Designing a minibinder against a LacI family regulator

The target is a LacI family transcriptional regulator from Prevotellaceae.

Target sequence: MGDGAFPGEECAFDAVFGFTETAVLGAKSAIQKRGLRIPEDVALCCMSGTALATLVHPQLTVVEQPIEKMAQESCRLLLEHIADGYRRIEEIALRGETVIREST

Starting binder sequence: MSADDLDRWRIVVRPSEDEPDVWLVTVRPAGVEDPEAGYTLRVDALRDPPAAIEAVDNGGTADEFMAAMRRALSN

Co-folded model of the target and the binder:
């Protein structure tokens, strides 16, 4: 683990995951400044889909939020809790859509 | 973190501790451990239907989810 950390990013194995566009671009700069290649030495992934992902080199692999499904499931849970008087914390996990490009 | 978490989004639905008629819907990427990664929607349960009233996010990523929540709550 020799990667410089920025807010909004995490390192797992030979990969860096960033939440925001800015965090991912900062990580890209830091990796390349160290003479490392993306993806050959360090893979890079953005956790939000952006149009910018295709405007940079290497083009960024993204994991897109499944927005409509997230809203539908959140709404269902919320309305059930309100109607039934539940006060419990509920957690769900939804798979995003990975669009593989050049950075992984 | 496990490999199964790298492409997942976690959503937590919970009542607000400070405002009894407000619910919080928090979205976080499962593969990013930064505590500031993600966003939270506030939903007013006094409205009929309940209404998404505010989002707190890091960089505007909540706007699409807010719009989708408003549509879902209106159906």
């Amino acid at each position: 683990m020799g990667d410089g950390a920025f807010p909004g990013e995490e390192c797992a194995f030979d990969a860096v995951f960033g939440f925001t566009e800015t965090a991912v671009l900062g990580a890209k700069s830091a990796i390349q400044k160290r003479g490392l290649r993306i993806p050959e030495d360090v893979a890079l992934c953005c956790m939000s889909g952006t149009a910018l992902a295709t405007l940079v080199h290497p083009q960024l692999t993204v994991v897109e939020q499944p927005i409509e499904k997230m809203a539908q499931e959140s709404c269902r849970l919320l309305l059930e809790h309100i109607a039934d008087g539940y006060r419990r914390i509920e957690e769900i996990a939804l798979r995003g859509e990975t669009v593989i490009r050049e950075s992984t | 973190m496990s490999a199964d978490d790298l492409d997942r989004w976690r959503i937590v639905v919970r009542p607000s501790e400070d405002e009894p008629d407000v619910w919080l819907v928090t979205v976080r990427p499962a593969g990013v451990e930064d505590p500031e990664a993600g966003y939270t929607l506030r939903v007013d349960a006094l409205r009929d239907p309940p209404a998404a009233i505010e989002a707190v996010d890091n960089g505007g990523t909540a706007d699409e989810f807010m719009a989708a929540m408003r549509r879902a709550l209106s159906n």

All structures and binding effects described here are computed by a model, not measured.

Trial 1. The starting design is the first reference, the design that edits are made on and compared with. Its loop residue V32 rests against target F17 and M47. What does the slightly larger side chain of V32I do?

Result: The edit is predicted to be tolerated, and the reference stays. Isoleucine meets the same two residues, so its extra carbon seems to add little.

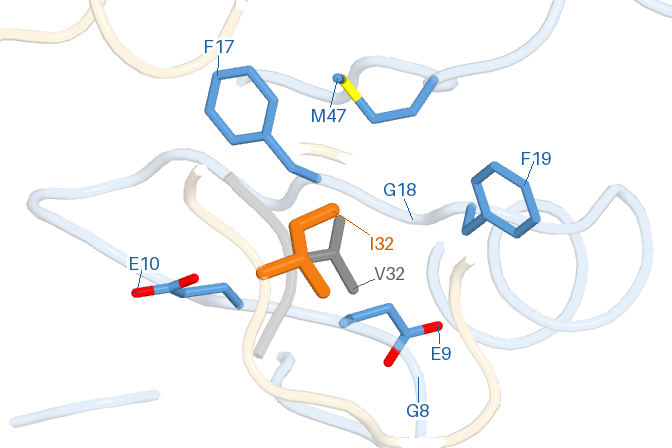
V32I near target F17 and M47, with the old side chain gray, the new one orange and target residues blue. Dashes in these pictures mark polar contacts in a single prediction; the text follows the consensus of the predictions, so the two can differ.

Trial 2. Binder loop residue D7 forms a salt bridge with target R95. I11, in the binder's first strand, contacts target M70 and I92, while A68, in its helix, grazes target I67, E68 and A71. How do D7A, I11H and A68Y fare together?

Result: They come out far behind in the prediction and are dropped. The model cannot place this binder reliably. A lost charge pair, a polar group in a hydrophobic site or crowding by tyrosine could each contribute.

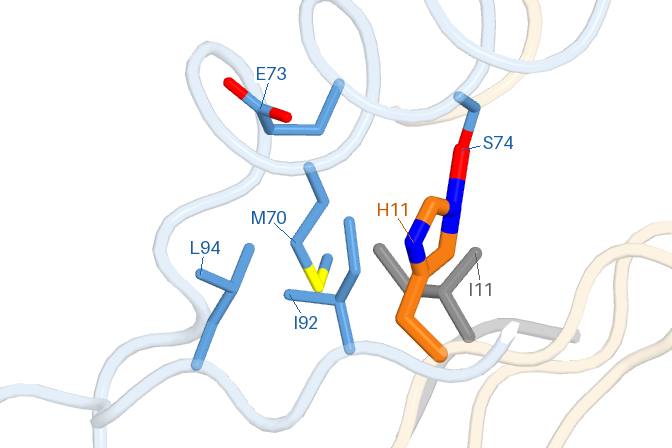
I11H beside target M70, I92 and L94.

Trial 3. D34 lies in a binder loop and has no lasting contact with the target. What happens with D34T?

Result: The edit is predicted to be damaging and is not kept. Threonine also makes no lasting contact, and binder Y39 stops packing against target Q65. The contacts at position 34 do not explain the setback.

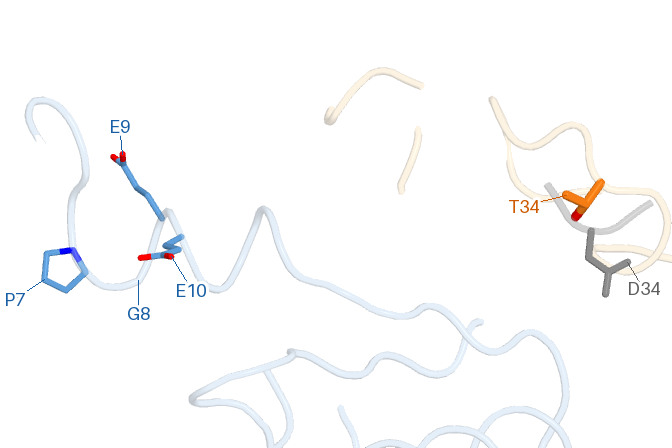
D34T with target P7, G8, E9 and E10.

Trial 4. In the binder's first strand, R8 lies against target R95, and W9 contacts target F19, M47, Q65 and P66. Binder helix residue F65 touches target M70 and A71. What follows from R8I, W9T and F65R?

Result: The set is predicted to be severely damaging and is discarded. No dependable bound arrangement emerges. Removing two aromatic rings from the interface is a plausible cause, though the edits cannot be separated.

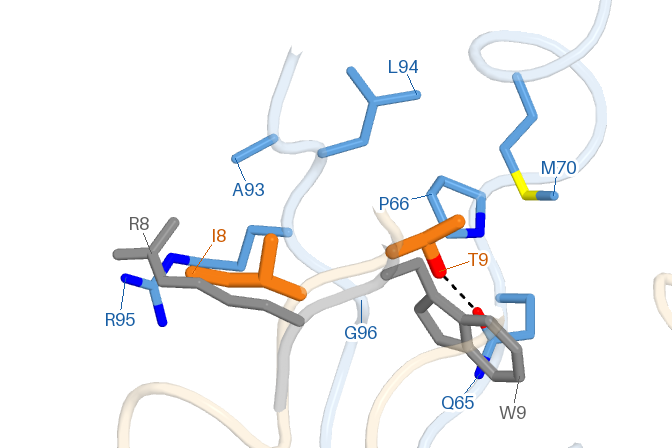
W9T and R8I near target Q65, P66, L94 and R95.

Trial 5. Besides its ring contacts, binder W9 makes a backbone hydrogen bond with target L94. How does a smaller aromatic side chain, W9F, compare?

Result: W9F comes out ahead in the prediction and joins the reference. The backbone bond remains. F9 gives up target F19, keeps M47, Q65 and P66, and adds V63, E64 and G96, suggesting that the smaller ring settles more closely against the target's strands.

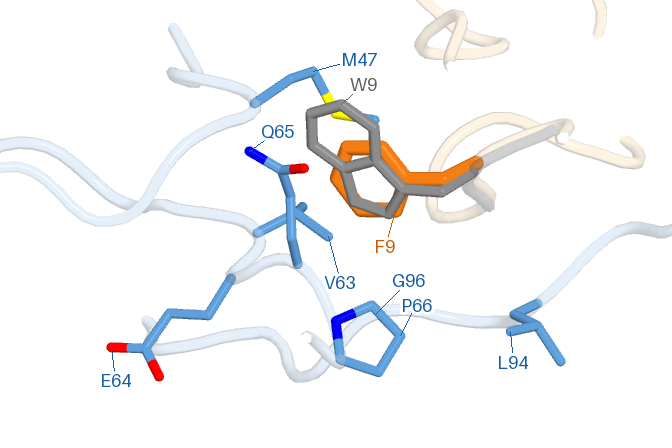
W9F among target M47, V63, E64, Q65, P66 and G96.

Trial 6. Binder loop residue G31 skims target F17 and M47. In the binder's helix, E64 leans on target I67, and A68 makes only glancing contacts. What do G31L, E64R and A68P bring?

Result: They are predicted to be damaging, so the reference stands. L31 reaches target F17, and P68 meets target I67 and E68. R64 gains a salt bridge to target E64 and a hydrogen bond to the backbone of target G49. Proline's tendency to disrupt helices may outweigh these additions.

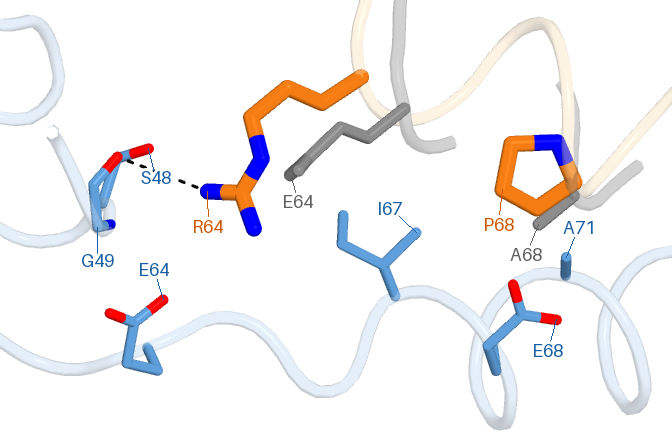
Binder edits E64R and A68P near target G49, E64, I67 and E68.

Trial 7. Binder I11 sits against target M70 and I92. Y39, in the binder's third strand, contacts target F19 and hydrogen bonds to target Q65, while helix residue A72 touches target C75. How does the design respond to I11V, Y39K and A72M?

Result: It falls far behind in the prediction, and the edits are dropped. V11 trades target M70 for S74, K39 loses target Q65, and M72 has no lasting contact. Several separate losses probably add up.

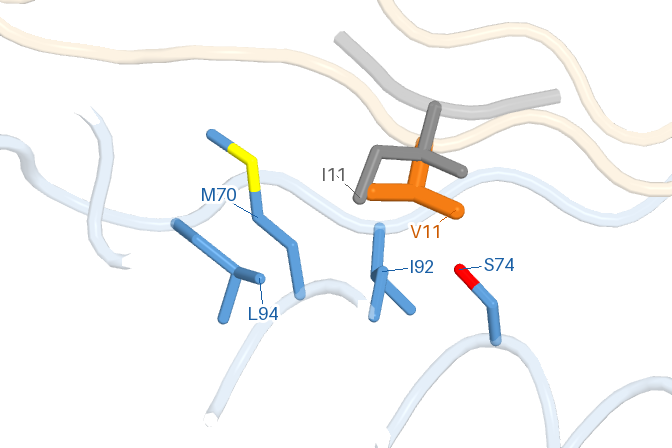
I11V with target M70, S74 and I92.

Trial 8. Binder R8 touches target L94 and R95, bringing two positive charges close. What is the effect of the uncharged replacement R8L?

Result: The prediction is essentially level, and R8 stays. Leucine keeps target R95 but loses L94, while binder D4 gains a backbone hydrogen bond to target R95. Any relief from repulsion may be offset by lost packing.

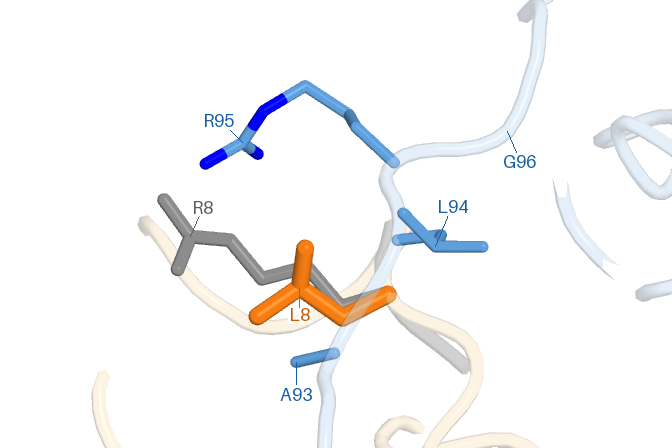
R8L beside target L94 and R95.

Trial 9. T61, in a binder loop, rests on target F19. What happens when T61G removes its side chain?

Result: The edit is predicted to be tolerated but is not adopted. Glycine only brushes the target, while neighbouring binder G60 gains a backbone hydrogen bond to target Q65, which may compensate.

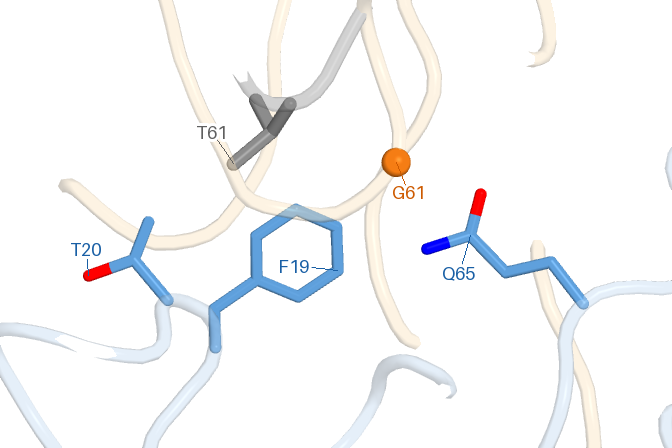
T61G near target F19, T20 and Q65.

Trial 10. In the reference, R10 of the binder's first strand makes only light contact with target E91, I92 and A93. Does R10Q change anything?

Result: It comes out behind in the prediction, so arginine remains. Glutamine touches the same residues just as lightly, but some packing elsewhere disappears, including binder T61 against target F19. Arginine may offer a loose attraction to the negative target E91.

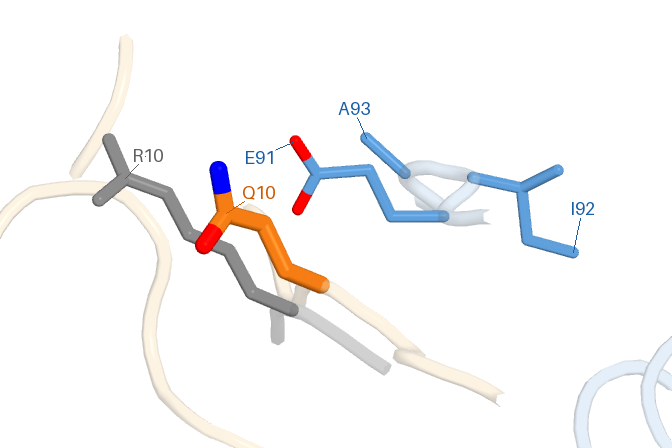
R10Q alongside target E91, I92 and A93.

Trial 11. The ring of binder F65 lies against M70 and A71 on a target helix. What does adding a hydroxyl through F65Y do?

Result: The edit is predicted to be damaging and is set aside. Tyrosine keeps both contacts and adds a hydrogen bond to target S74. That bond may not repay the cost of taking the hydroxyl out of water.

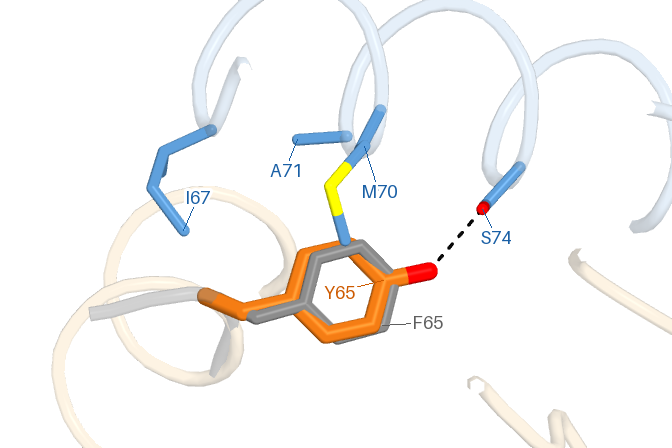
F65Y facing target M70, A71 and S74.

Trial 12. At the same site, against target M70 and A71, how does the branched hydrophobic side chain of F65I compare?

Result: It lands far behind in the prediction, and F65 stays. Isoleucine touches both residues plus target I67, while binder F9 loses target E64 and binder T61 loses target F19. A flat ring's shape appears to matter beyond hydrophobicity.

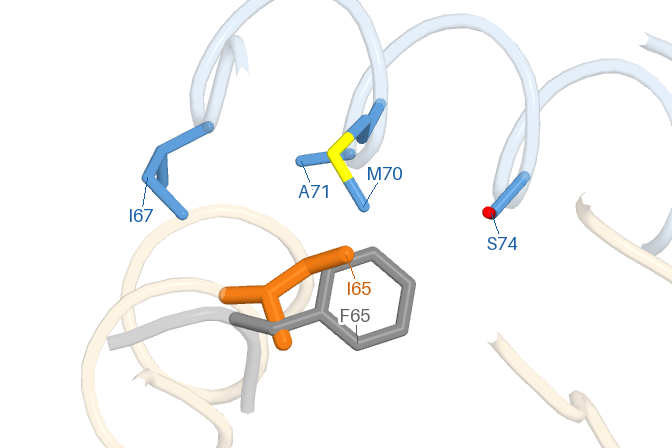
F65I facing target I67, M70 and A71.

Trial 13. Along the binder's first strand, R8 contacts target L94 and R95, F9 nestles among target M47, V63 to P66 and G96, and I11 meets target M70 and I92. What comes of R8K, F9M and I11M?

Result: The combination is predicted to be severely damaging and is rejected. K8 hardly reaches the target, M9 packs only against target F19 and Q65, and M11 extends to target E73 and S74. The backbone bonds at positions 9 and 11 survive, suggesting that strand pairing also needs well-fitting side chains.

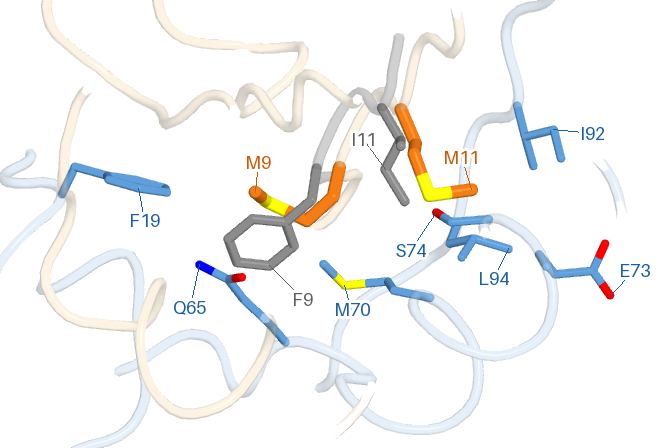
F9M and I11M with target F19, Q65, M70 and I92.

Trial 14. P29, in the binder's second strand, sits against target F19 and M47. How does the longer, flexible side chain of P29M fare?

Result: The prediction puts it far behind, and proline is retained. Methionine keeps both contacts and adds target F17, so lost contacts are not the explanation. Proline's compact, rigid shape may be what suits this site.

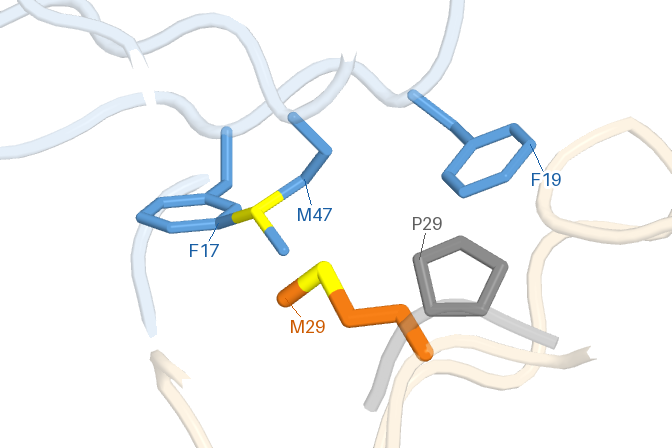
P29M near target F17, F19 and M47.

Trial 15. Binder helix residue A72 touches target C75. What happens when A72I enlarges it?

Result: A72I is predicted to be damaging and is not carried forward. Isoleucine contacts target A71 and Q72 as well as C75, and distant contacts shift. Extra bulk between the helices may nudge the binder out of position.

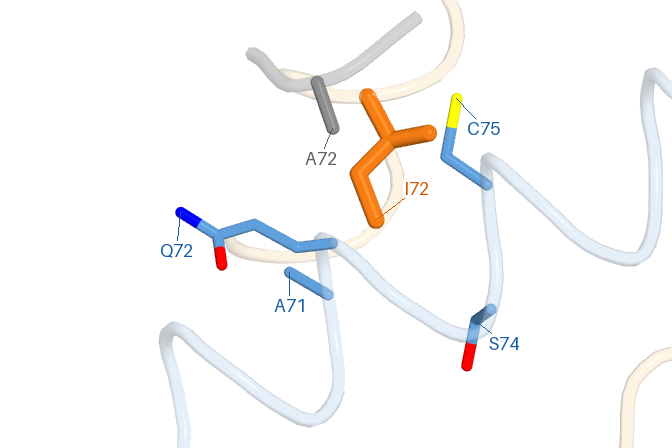
A72I against target A71, Q72 and C75.

Trial 16. The binder's terminal M1 grazes target F17, its second-strand W23 covers target L78, H81 and I82, and its Y39 engages target F19 and Q65. What do M1Q, W23F and Y39G do together?

Result: They come out far behind in the prediction, leaving the reference unchanged. F23 keeps its partners, but Q1 and G39 have no lasting contact, and binder P15 and P20 lose target R87. Removing the tyrosine is one plausible cause, though it is not tested alone.

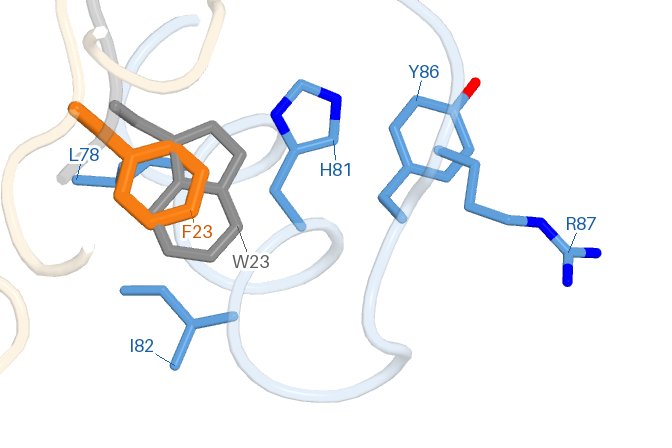
W23F with target L78, H81, I82 and R87.

Trial 17. In the binder's loops, G31 skims target F17 and M47, G60 has no lasting contact, and T61 rests on target F19. What is the effect of G31A, G60P and T61G?

Result: The set is predicted to be advantageous, and all three edits enter the reference. A31 settles against target F17 and M47. P60 contacts target F19, T20 and S48 and makes a backbone hydrogen bond to target Q65, while G61 only brushes the surface. Since T61G alone is neutral, the gain probably involves alanine or proline filling open space, perhaps helped by glycine's flexibility.

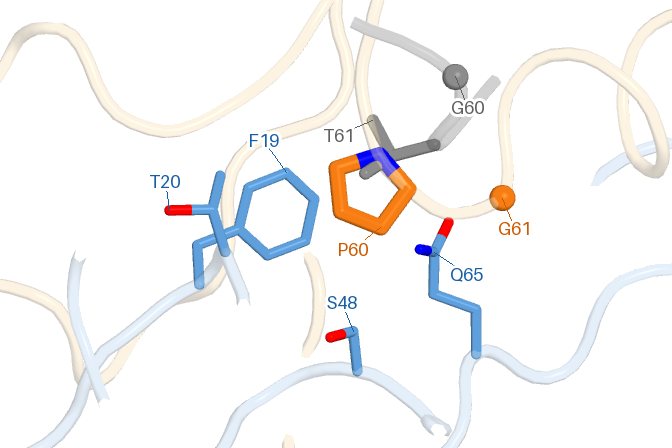
G60P and T61G near target F19, T20, S48 and Q65, with the old binder overlaid on the new pose.

Trial 18. Binder R8 touches target L94 and R95, third-strand V43 touches target L78, and F65 now contacts target M70, A71 and S74. How do R8Q, V43A and F65Y compare?

Result: Together they are predicted to be tolerated, and the reference holds. Q8 keeps target L94, A43 still reaches target L78, and Y65 again hydrogen bonds to target S74. The companion edits or the altered loops may offset the penalty F65Y shows alone.

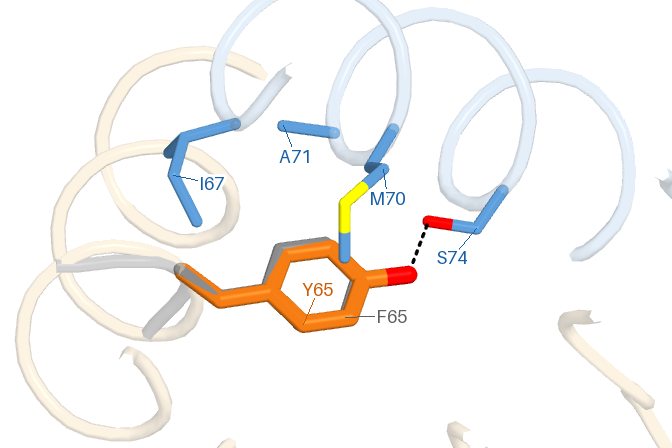
F65Y beside target M70, A71 and S74.

Trial 19. Binder R10 lightly touches target E91 to A93, P29 sits against target F19 and M47, and loop residue A45 meets target I82. What follows from R10N, P29F and A45L?

Result: The edits are predicted to be severely damaging and are dropped. Each new residue keeps its predecessor's partners, but binder R8 and I11 stop packing against target L94, and binder A31 loses target F17. The outcome fits the earlier setbacks at positions 10 and 29 without singling out either.

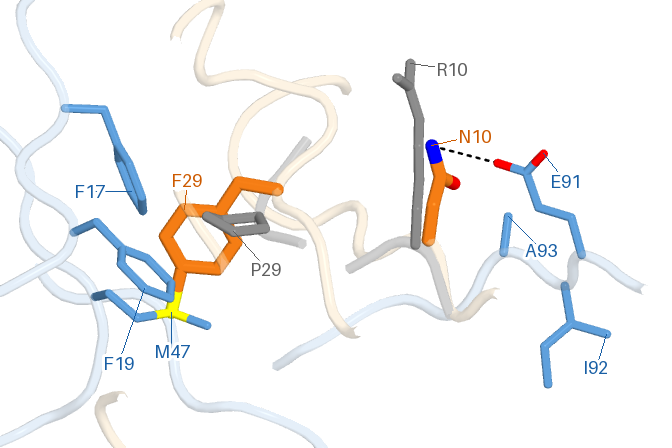
P29F and R10N with target F19, M47, E91 and I92.

The best design carries W9F, G31A, G60P and T61G, and comes out far ahead of the start in the prediction, with a confidently modelled interface.

Final binder sequence: MSADDLDRFRIVVRPSEDEPDVWLVTVRPAAVEDPEAGYTLRVDALRDPPAAIEAVDNGPGADEFMAAMRRALSN

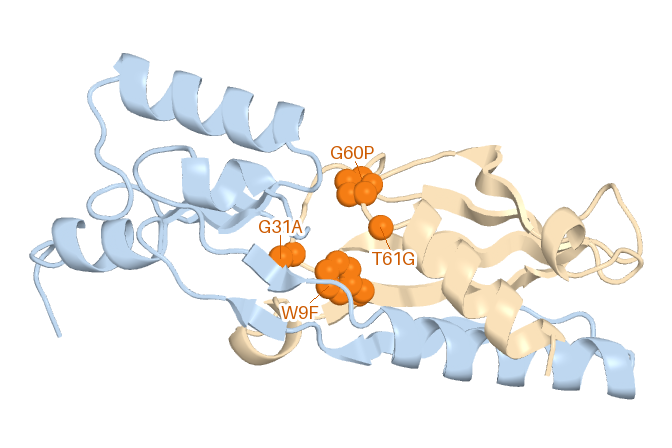
The final complex, with the target pale blue, the binder pale orange and side chains that differ from the start as orange spheres.

The predictions favor a binder whose first strand and preceding loop pair with the backbone of target E90, I92, L94 and G96. On that strand, phenylalanine is preferred to tryptophan at position 9 and arginine to glutamine at position 10, while position 8 is more forgiving. Binder I11 and Y39 look worth keeping, though they are changed only in combinations. The same caution applies to binder W23, which covers target L78, H81 and I82.

Against the target helix bearing M70, A71 and C75, the predictions favor phenylalanine at binder position 65 and a small alanine at 72. Around target F17, F19 and M47, they favor compact binder residues: proline at 29, valine or isoleucine at 32, and the combination of A31, P60 and G61. They argue against bulk at 29 or 72, losing the aromatic ring at 65, and exchanging binder D34 for threonine. Extra contacts or hydrogen bonds do not by themselves improve predicted binding; the side chain's shape apparently has to suit the space.